# Design review: an antibody Fv against a DUF4440 protein

The target was a DUF4440 domain-containing protein from Xanthomonadaceae, possibly a single domain of it. Nothing here was measured: every structure and every effect on binding is a computed prediction.

Target sequence: MKRFLQVAAMVLVLAGCARTAPEESLRRTIGEVQTAIEERDAGAVADGIAQDFIGPGGMDRKAAQRLAAVVFLQNRKVGVTLGPLDIKLQPGGATVKCTAALTGGDSALLPTSGQVYDVTSTWRQDGDDWELVSAEWEPRL

Starting design: VH: QVQLVQSGAEVKKPGSSVKVSCKASGGDVDYTIIHWVRQAPGQGLEWIGRIIPFLGSTNYNQKFKGRATITADKSTSTAYMELSSLRSEDTAVYYCARFDLFFSLGFAYWGQGTLVTVSS VL: QIQLTQSPSSLSASVGDRVTITCSASSSVLGVYWYQQKPGKAPKAWIYYTNKLQSGVPSRFSGSGSGTDYTLTISSLQPEDFATYYCQQLFFFPLTFGGGTKVEIK

Folding the sequences together gives this model.
């Protein structure tokens, strides 16, 4: 009895400390989207987005790709800094919350209010692949 | 101050079409999304679709795809919603509403509504 | 499509009462938006991101919830709060509204 409880407690501690394989693959996908934004590659940004995607105000995948293209045309350099990712896994998916700081132009900052956002997104898993299904953002100021 | 002003009430026969306009005035109209929503008498709100004028992008509720056409004229800051093959159940008040992409405060501005009556 | 079920469909309450309106989604959403509509008028944006009040909305209003279950609460009902309240989701196509809750005074 005591040996089973000690082993069970040790297994629970180890499981609680390690990242799962789905979480690691999701973090990799988010990093690829971040890189695509900084490389100003609107097609690569769209590759991470589900066909049934909905963003703020009913923005779909095609609109998000066009928005990215417009922003990249207007800004020769784009930077994205993500705060810590708060990932909640669900069956076949995940919810991710983070802060995002965006910069553009030849200087480090965009000249608009709300350049830092609270971002909430949902993701669908398909094997080791992930796709963004929904997103919302709220400017912090 | 942002205002959305819609065209006046219309009476239509079954099988015809209606085109409702929504003119935005005041404020900065860049990065806006115009939604169309209807409300049948004594009923709730039903989303028809939206246009993102600066991207030339539309999306429709599948219920209305094939009958609804949403367009915009950026030079006049006017969006349009056309509904074809009208039926009596299309009798409703039709609203346009504005969503500001970077401020995400829901449908912050609404037109006054356009009553469309379809009578046989 | 995401079905939003509001409850109750109507209610009658006295000035000063605490009123709670629920909005249940058929699948999990990231939040809801609330609109107030008075007879003959367009809806007004009321609460965004589940719990944040639009400018000019009295502090007696509040929103809460997550996943599939959301509420709008009026802590002390006033005569000007007579209206129909709609919840909305903006996270899955087609965009959908709840069926509305009509609040009647007395």
């Amino acid at each position: 009895m005591k040996r089973f409880l000690q082993v069970a407690a040790m297994v629970l501690v180890l499981a609680g400390c390690a990242r799962t394989a789905p979480e690691e693959s999701l973090r990799r996908t988010i990093g690829e989207v971040q890189t695509a934004i900084e490389e100003r590659d609107a097609g690569a940004v769209a590759d991470g987005i589900a066909q049934d995607f909905i963003g703020p105000g009913g923005m779909d995948r095609k609109a998000a790709q066009r928005l990215a293209a417009v922003v990249f045309l207007q800004n020769r350099k784009v930077g994205v800094t993500l705060g810590p990712l708060d990932i909640k896994l669900q069956p076949g998916g995940a919810t991710v919350k983070c802060t995002a700081a965006l910069t553009g132009g030849d200087s480090a900052l965009l000249p608009t209010s709300g350049q830092v956002y609270d971002v909430t997104s949902t993701w669908r898993q398909d094997g080791d692949d992930w796709e963004l299904v929904s997103a919302e953002w709220e400017p912090r100021l | 101050q942002v205002q959305l002003v819609q065209s006046g009430a219309e009476v239509k026969k079954p099988g015809s079409s209606v085109k409702v306009s929504c003119k935005a005035s005041g404020g900065d109209v860049d990065y806006t999304i115009i939604h169309w929503v209807r409300q049948a008498p004594g009923q709730g709100l039903e989303w028809i679709g939206r246009i993102i004028p600066f991207l030339g992008s539309t999306n429709y509720n599948q219920k209305f795809k094939g009958r609804a056409t949403i367009t915009a004229d950026k030079s006049t800051s006017t969006a349009y919603m056309e509904l074809s093959s009208l039926r009596s159940e299309d009798t409703a008040v039709y609203y346009c509403a504005r969503f500001d992409l970077f401020f995400s405060l829901g449908f912050a501005y609404w037109g006054q509504g356009t009553l469309v009556t379809v009578s046989s | 499509q995401i079905q939003l079920t509001q409850s109750p469909s109507s209610l009658s309450a006295s000035v000063g009462d605490r009123v709670t309106i629920t909005c249940s989604a058929s699948s999990s959403v990231l939040g809801v938006y609330w609109y107030q509509q008075k007879p003959g008028k367009a809806p007004k944006a009321w609460i965004y991101y589940t719990n944040k009040l639009q400018s000019g909305v009295p502090s007696r209003f509040s929103g809460s919830g997550s996943g599939t279950d959301y509420t709008l609460t009026i802590s002390s009902l006033q005569p000007e709060d007579f209206a129909t309240y709609y919840c909305q989701q903006l996270f899955f196509f087609p965009l959908t509204f709840g069926g509305g809750t009509k609040v009647e005074i007395k």

Numbering runs sequentially along each chain and follows no antibody scheme. Binder residues are marked heavy or light, and all others belong to the target. Each candidate was made from, and compared with, the best design so far, called the template.

## How the starting design sat

The Fv gathered around the target loop from Ile54 to Asp60. Heavy Ile33 and heavy Phe99 lay against Gly57, while heavy His35 hydrogen-bonded to its backbone. Heavy Arg50 and heavy Asn59 engaged Asp60, heavy Ile52 met Met59, and light Phe93 covered Ile54, Gly58 and Asp60.

On the adjoining helix, heavy Leu55 rested among Ala63, Arg66 and Leu67. Along the target's strands, heavy Leu101 and heavy Ser104 hydrogen-bonded to Trp137. Light Tyr49 and light Phe91 contacted Glu136, light Lys52 formed a salt bridge with Glu138, and light Leu30 reached Thr120 and Thr122.

## CDR-H2 and CDR-L3 at the loop and helix

Candidate 1, heavy I52M + light L90W, was predicted to bind more tightly and became the template. Heavy Met52 kept the contact that isoleucine had made with target Met59. Light Leu90 had only grazed Ile54 and Gly55, whereas the larger tryptophan lay against Gly57. Elsewhere, heavy Tyr31 replaced heavy Phe54 on Leu67, heavy Leu101 reached Pro56, and heavy Ser104 lost its bond to Trp137. Fuller coverage of the loop may have helped, but this comparison could not separate the swaps.

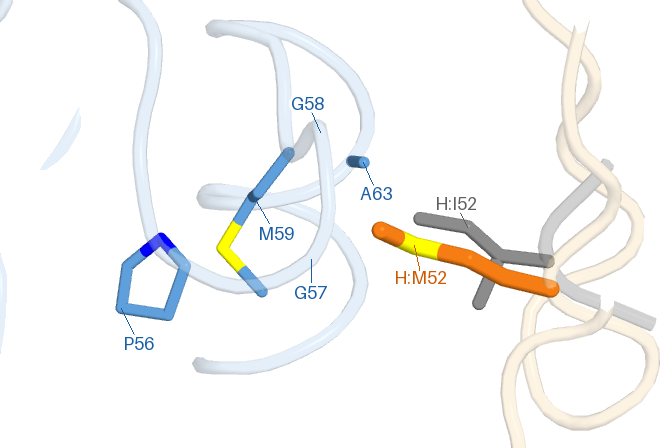
Heavy I52M beside target Pro56, Gly57, Met59 and Ala63, with the old side chain gray, the new one orange and target residues blue. These views use one predicted model apiece and draw its polar contacts as dashes; a bond that most other predictions lack is treated as absent in the text.

Candidate 2, heavy G56P + light F93A, gave a predicted loss and was set aside. Heavy Pro56 preserved the backbone hydrogen bond to target Arg66. Light Ala93, however, only brushed Ile54, where the phenyl ring had spanned Ile54, Gly58 and Asp60, and light Trp90 came off Gly57. New contacts from heavy Phe54 to Leu67 and heavy Leu105 to Pro139 apparently did not compensate. The missing ring seemed the likelier cause, although proline could have contributed.

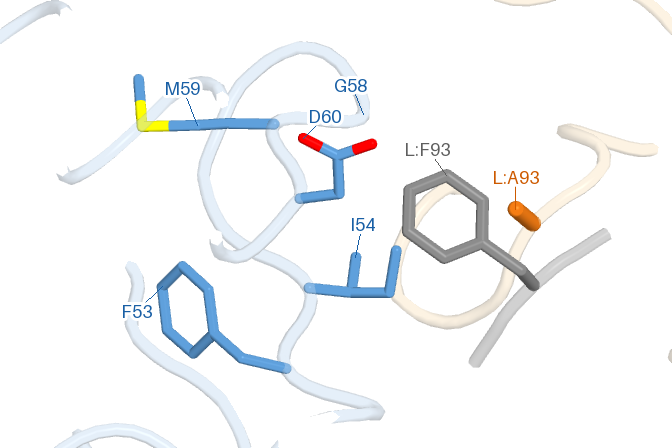
Light F93A with target Phe53, Ile54, Gly58, Met59 and Asp60.

Candidate 3, heavy L55S + light W90P, was predicted to be severely damaging, and the template stood. Heavy Leu55 had nestled against target Ala63, Arg66 and Leu67, and light Trp90 against Gly57. The variant could not be placed reliably, so its contacts were unknown. Serine would offer the helix little nonpolar surface, and proline might have reshaped CDR-L3.

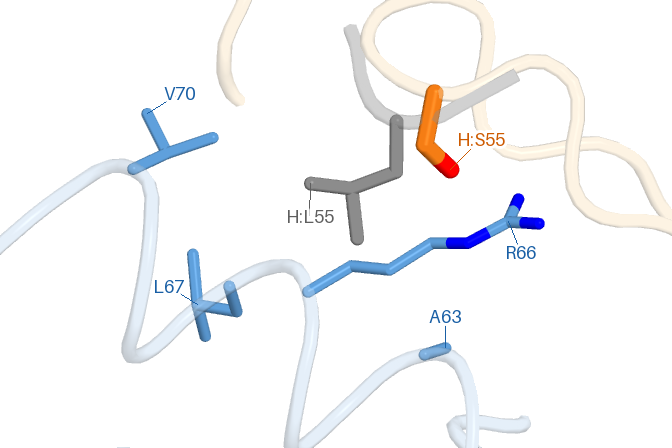
Heavy L55S, laid onto the template's pose, with target Ala63, Arg66, Leu67 and Val70.

## The strand around Glu136 and Glu138

For candidate 4, heavy L105E + light Y33E, the predicted loss was large, and neither swap was kept. In the template, heavy Leu105 had skimmed target Glu138 and Pro139, and light Tyr33 had hydrogen-bonded to Glu136. No dependable complex emerged. Both swaps put negative charge beside an already acidic strand, making repulsion a plausible explanation.

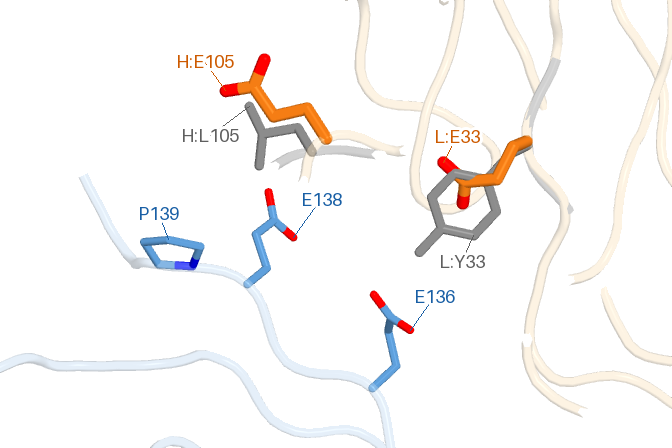
Heavy L105E + light Y33E, laid onto the template's pose, near target Glu136, Glu138 and Pro139.

## The loop around Gly57 and Met59

Candidate 5, heavy F99E, was predicted to bind far more weakly and was dropped. The phenylalanine had covered target Pro56 and Gly57, and the glutamate variant had no convincing placement. Glycine leaves its backbone accessible to a flat ring, while a carboxylate is costly to bury without a partner. Lost packing and misplaced charge could both have mattered.

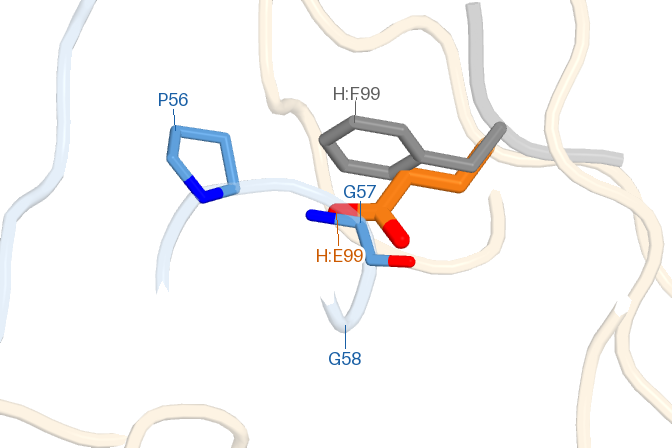
Heavy F99E, laid onto the template's pose, against target Pro56, Gly57 and Gly58.

Candidate 6, heavy H35N + heavy F99Y, also brought a large predicted loss and went no further. Heavy His35 had bonded to the backbone of target Gly57, which heavy Phe99 covered along with Pro56. With no trustworthy structure for the variant, the cause remained open: asparagine may have been too short to keep the bond, or the tyrosine hydroxyl may have lacked room.

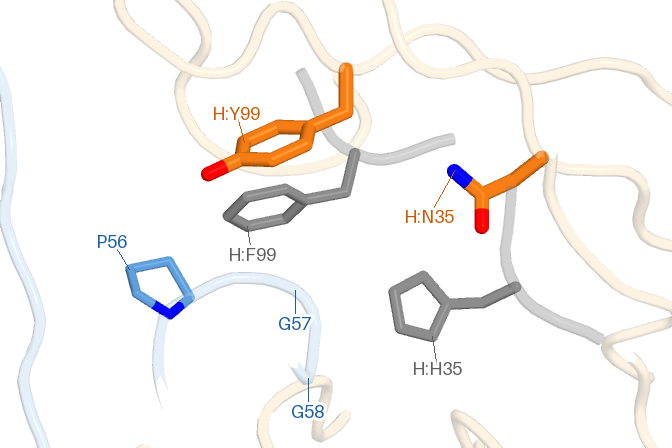
Heavy H35N + heavy F99Y around target Pro56, Gly57 and Gly58.

Candidate 7, heavy M52I, was predicted to be tolerated, with essentially no change, so the template kept methionine. The restored isoleucine made only glancing contact with target Met59 and Ala63, where methionine had rested on Met59. Heavy Phe54 regained Leu67, while heavy Leu101 left Pro56 and light Tyr48 lost a hydrogen bond to Glu138. Either hydrophobic residue seemed adequate, suggesting that light Trp90 had mattered more in candidate 1.

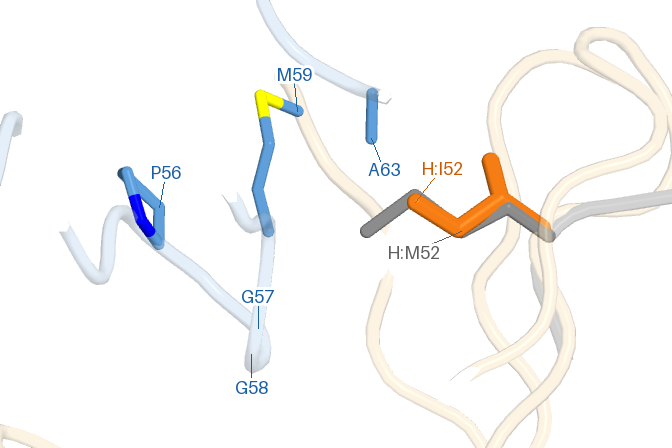
Heavy M52I next to target Pro56, Gly57, Gly58, Met59 and Ala63.

## The CDR-L3 aromatics

With candidate 8, light F91I, predicted binding fell steeply, and the swap was discarded. The ring had lain against target Glu136, and the isoleucine variant yielded no reliable arrangement. Because isoleucine is also nonpolar, the position probably depended on the reach or flat shape of phenylalanine.

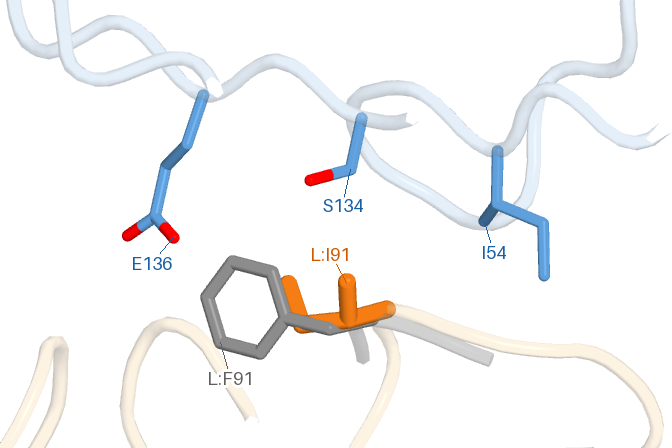
Light F91I with target Ile54, Ser134 and Glu136.

Candidate 9, heavy H35Q + light F93R, was predicted to be highly damaging and left the template unchanged. The swaps replaced both the histidine bonded to target Gly57 and the ring over Ile54, Gly58 and Asp60. Arginine could in principle pair with Asp60, but heavy Arg50 already did so, and no credible complex supported a new pairing. Either swap might have disrupted the hold on the loop.

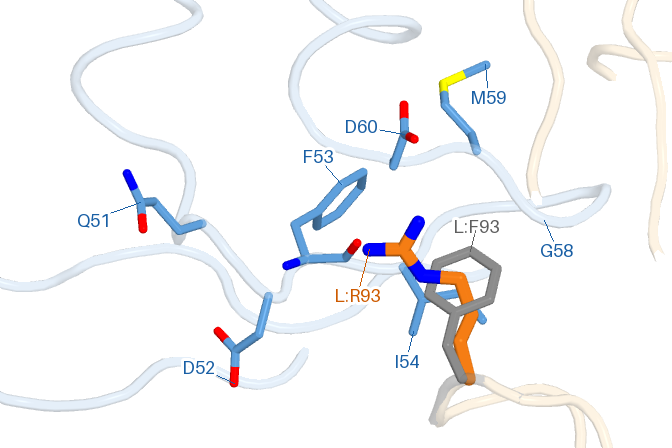
Light F93R, laid onto the template's pose, near target Asp52, Ile54, Gly58 and Asp60.

## The helix contact and the CDR3 loops

Candidate 10, heavy L55R, produced a large predicted loss and was not retained. Leucine had fitted among target Ala63, Arg66 and Leu67, whereas the variant's position was uncertain. A long, positive side chain probably suited neither the nonpolar patch nor the charge of Arg66. This lone swap showed that heavy position 55 was sensitive in its own right.

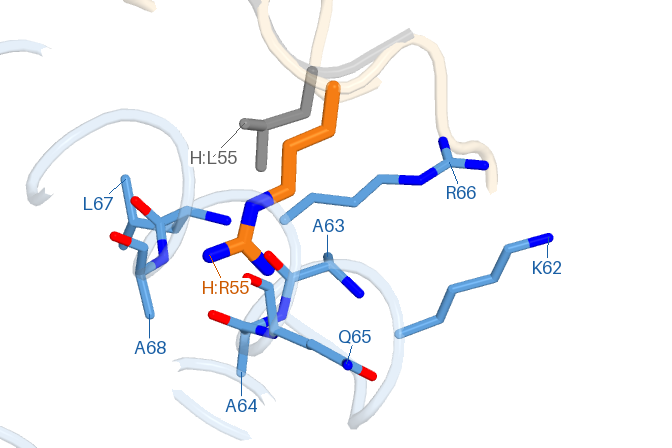
Heavy L55R, laid onto the template's pose, along target residues Lys62 to Ala68.

Candidate 11, heavy F103L + light W90L, was predicted to be advantageous, and both swaps entered the template. Heavy position 103 only grazed target Pro139 before and after. Light Leu90 gave up the tryptophan's contact with Gly57 and lightly touched Ile54 and Glu136. Meanwhile, heavy Ser104 settled against Trp137 and hydrogen-bonded to its backbone and to Glu136. The smaller side chains may have let CDR-H3 sit better on the strand, though neither swap could be credited alone.

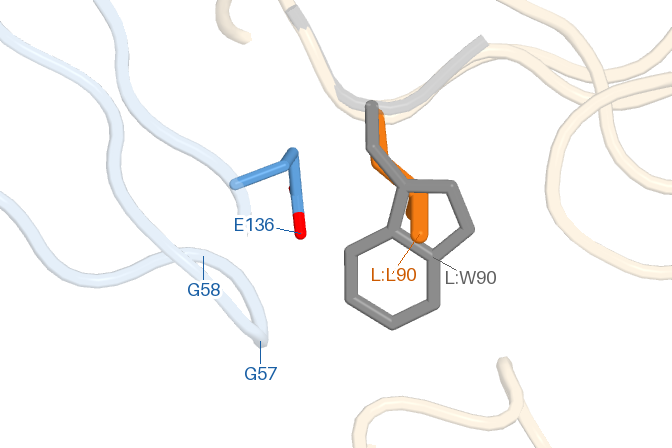
Light W90L beside target Gly57, Gly58 and Glu136.

Candidate 12, heavy L55A + light F92V, was predicted to bind much more weakly than the new template and was dropped. Heavy Leu55 had covered the helix patch, while light Phe92 had scarcely reached target Ile54. No reliable model of the new contacts was obtained. Shortening the leucine was the more obvious suspect, but the ring may have supported the shape of CDR-L3.

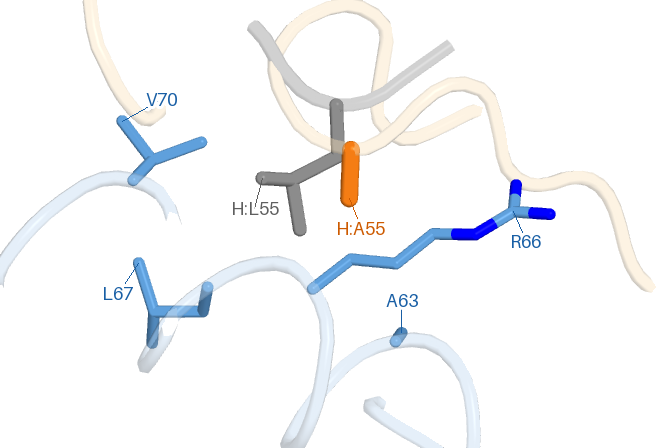
Heavy L55A facing target Ala63, Arg66, Leu67 and Val70.

Candidate 13, heavy L55A + heavy F102R, likewise ended in a large predicted loss and was rejected. Besides trimming the side chain on the helix, it replaced a ring that had rested on target Trp137 with a charged group. The complex could not be modelled with confidence. Nonpolar contact may have been lost at either site or both.

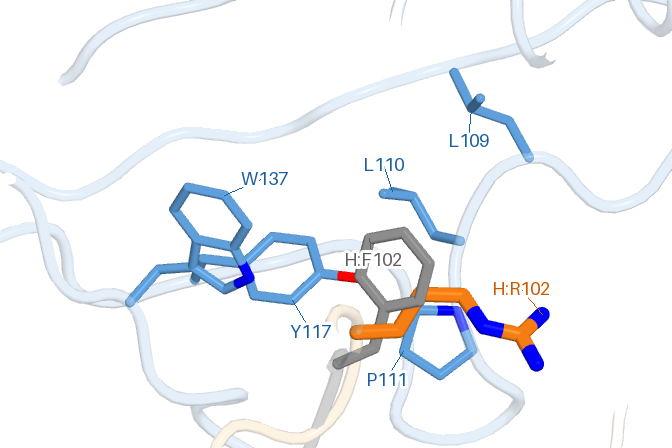
Heavy F102R among target Leu109, Leu110, Pro111, Tyr117 and Trp137.

## The helix edge and the strand face

Candidate 14, heavy G56D, gave a predicted gain and became the template. Aspartate kept the backbone hydrogen bond that glycine had made to target Arg66, and no other contact changed, so the contacts did not explain the result. Longer-range attraction to Arg66 was possible, but no salt bridge appeared.

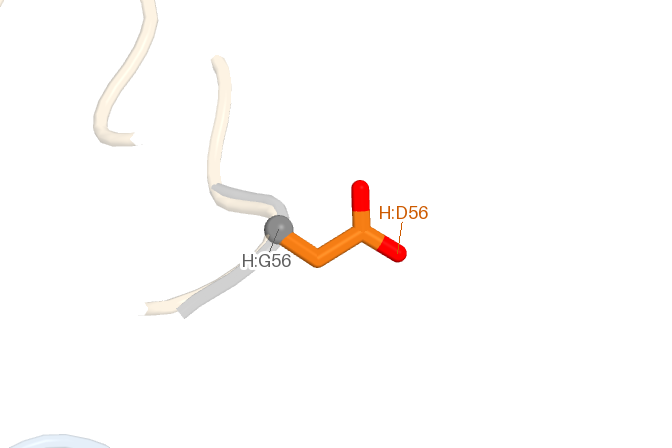
Heavy G56D, with no target residue close enough to be drawn.

Candidate 15, heavy L55Y + light L30K, was predicted to be very damaging, and both leucines stayed. Heavy Leu55 had supplied helix packing and a backbone bond to target Arg66, while light Leu30 had lain across Thr120 and Thr122. The variant had no well-defined placement. Tyrosine may have been too bulky for the helix patch, or lysine poorly suited to the threonine surface.

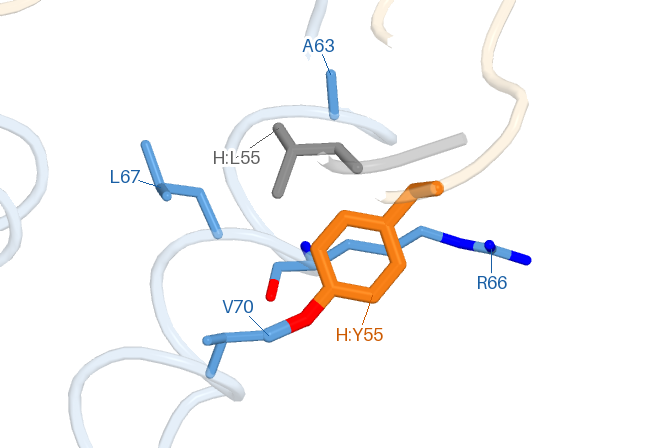
Heavy L55Y with target Ala63, Arg66, Leu67 and Val70.

Candidate 16, heavy F102M + light Y49S, left predicted binding about level and was not adopted. Heavy Met102 loosely touched target Tyr117, Trp137 and Pro139 in place of the ring's firmer contact with Trp137. Light Tyr49 had bonded to Thr120 and leaned on Glu136, whereas serine hydrogen-bonded to Glu136 and Glu138. Heavy Ser104 lost its Glu136 bond and its packing against Trp137. The new polar contacts may have offset these losses.

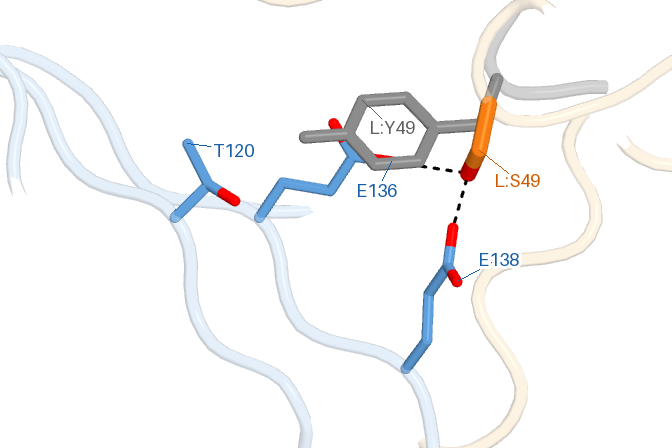
Light Y49S near target Thr120, Glu136 and Glu138.

## The whole interface

Candidate 14 was the best overall and was predicted to bind far more tightly than the start. It carried heavy I52M + heavy G56D + heavy F103L, with light position 90 back at leucine, and its interface was modelled with confidence.

Final design: VH: QVQLVQSGAEVKKPGSSVKVSCKASGGDVDYTIIHWVRQAPGQGLEWIGRIMPFLDSTNYNQKFKGRATITADKSTSTAYMELSSLRSEDTAVYYCARFDLFLSLGFAYWGQGTLVTVSS VL: QIQLTQSPSSLSASVGDRVTITCSASSSVLGVYWYQQKPGKAPKAWIYYTNKLQSGVPSRFSGSGSGTDYTLTISSLQPEDFATYYCQQLFFFPLTFGGGTKVEIK

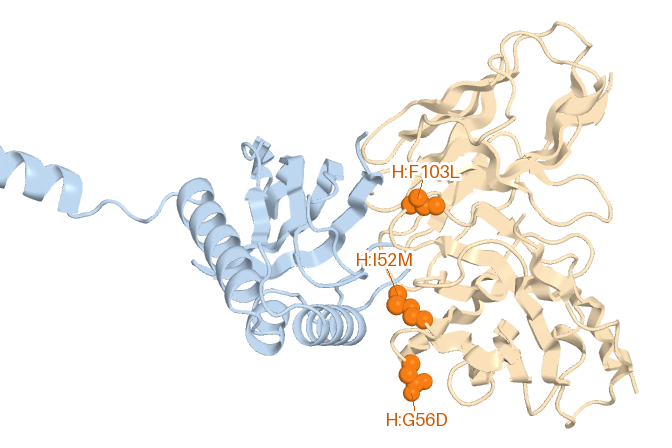
The final complex, with the target pale blue, the binder pale orange and side chains that differ from the start as orange spheres.

## What this target wants from a binder

The predictions favored close coverage of the target's Ile54 to Asp60 loop, with phenylalanines at heavy 99 and light 93 and a backbone hydrogen bond from heavy His35. Of these, only heavy 99 was changed alone. Heavy Arg50 and heavy Asn59 gave Asp60 polar partners but were never varied.

On the helix, the predictions favored a medium-sized aliphatic side chain at heavy 55, since every candidate lacking that leucine fared far worse. Aspartate was preferred to glycine at heavy 56, and heavy 52 accepted methionine or isoleucine. On the strands, the favored arrangement had an aromatic ring at light 91 against Glu136, with heavy Leu101 and heavy Ser104 bonded to Trp137. Leucines at heavy 103 and light 90 were favored as a pair, while heavy 102 and light 49 together tolerated methionine and serine.

The predictions argued against glutamate at heavy 99, arginine at heavy 55 and isoleucine at light 91. Paired swaps also cautioned against adding acidic residues opposite Glu136 and Glu138, or shrinking the nonpolar side chains at heavy 55 and light 93.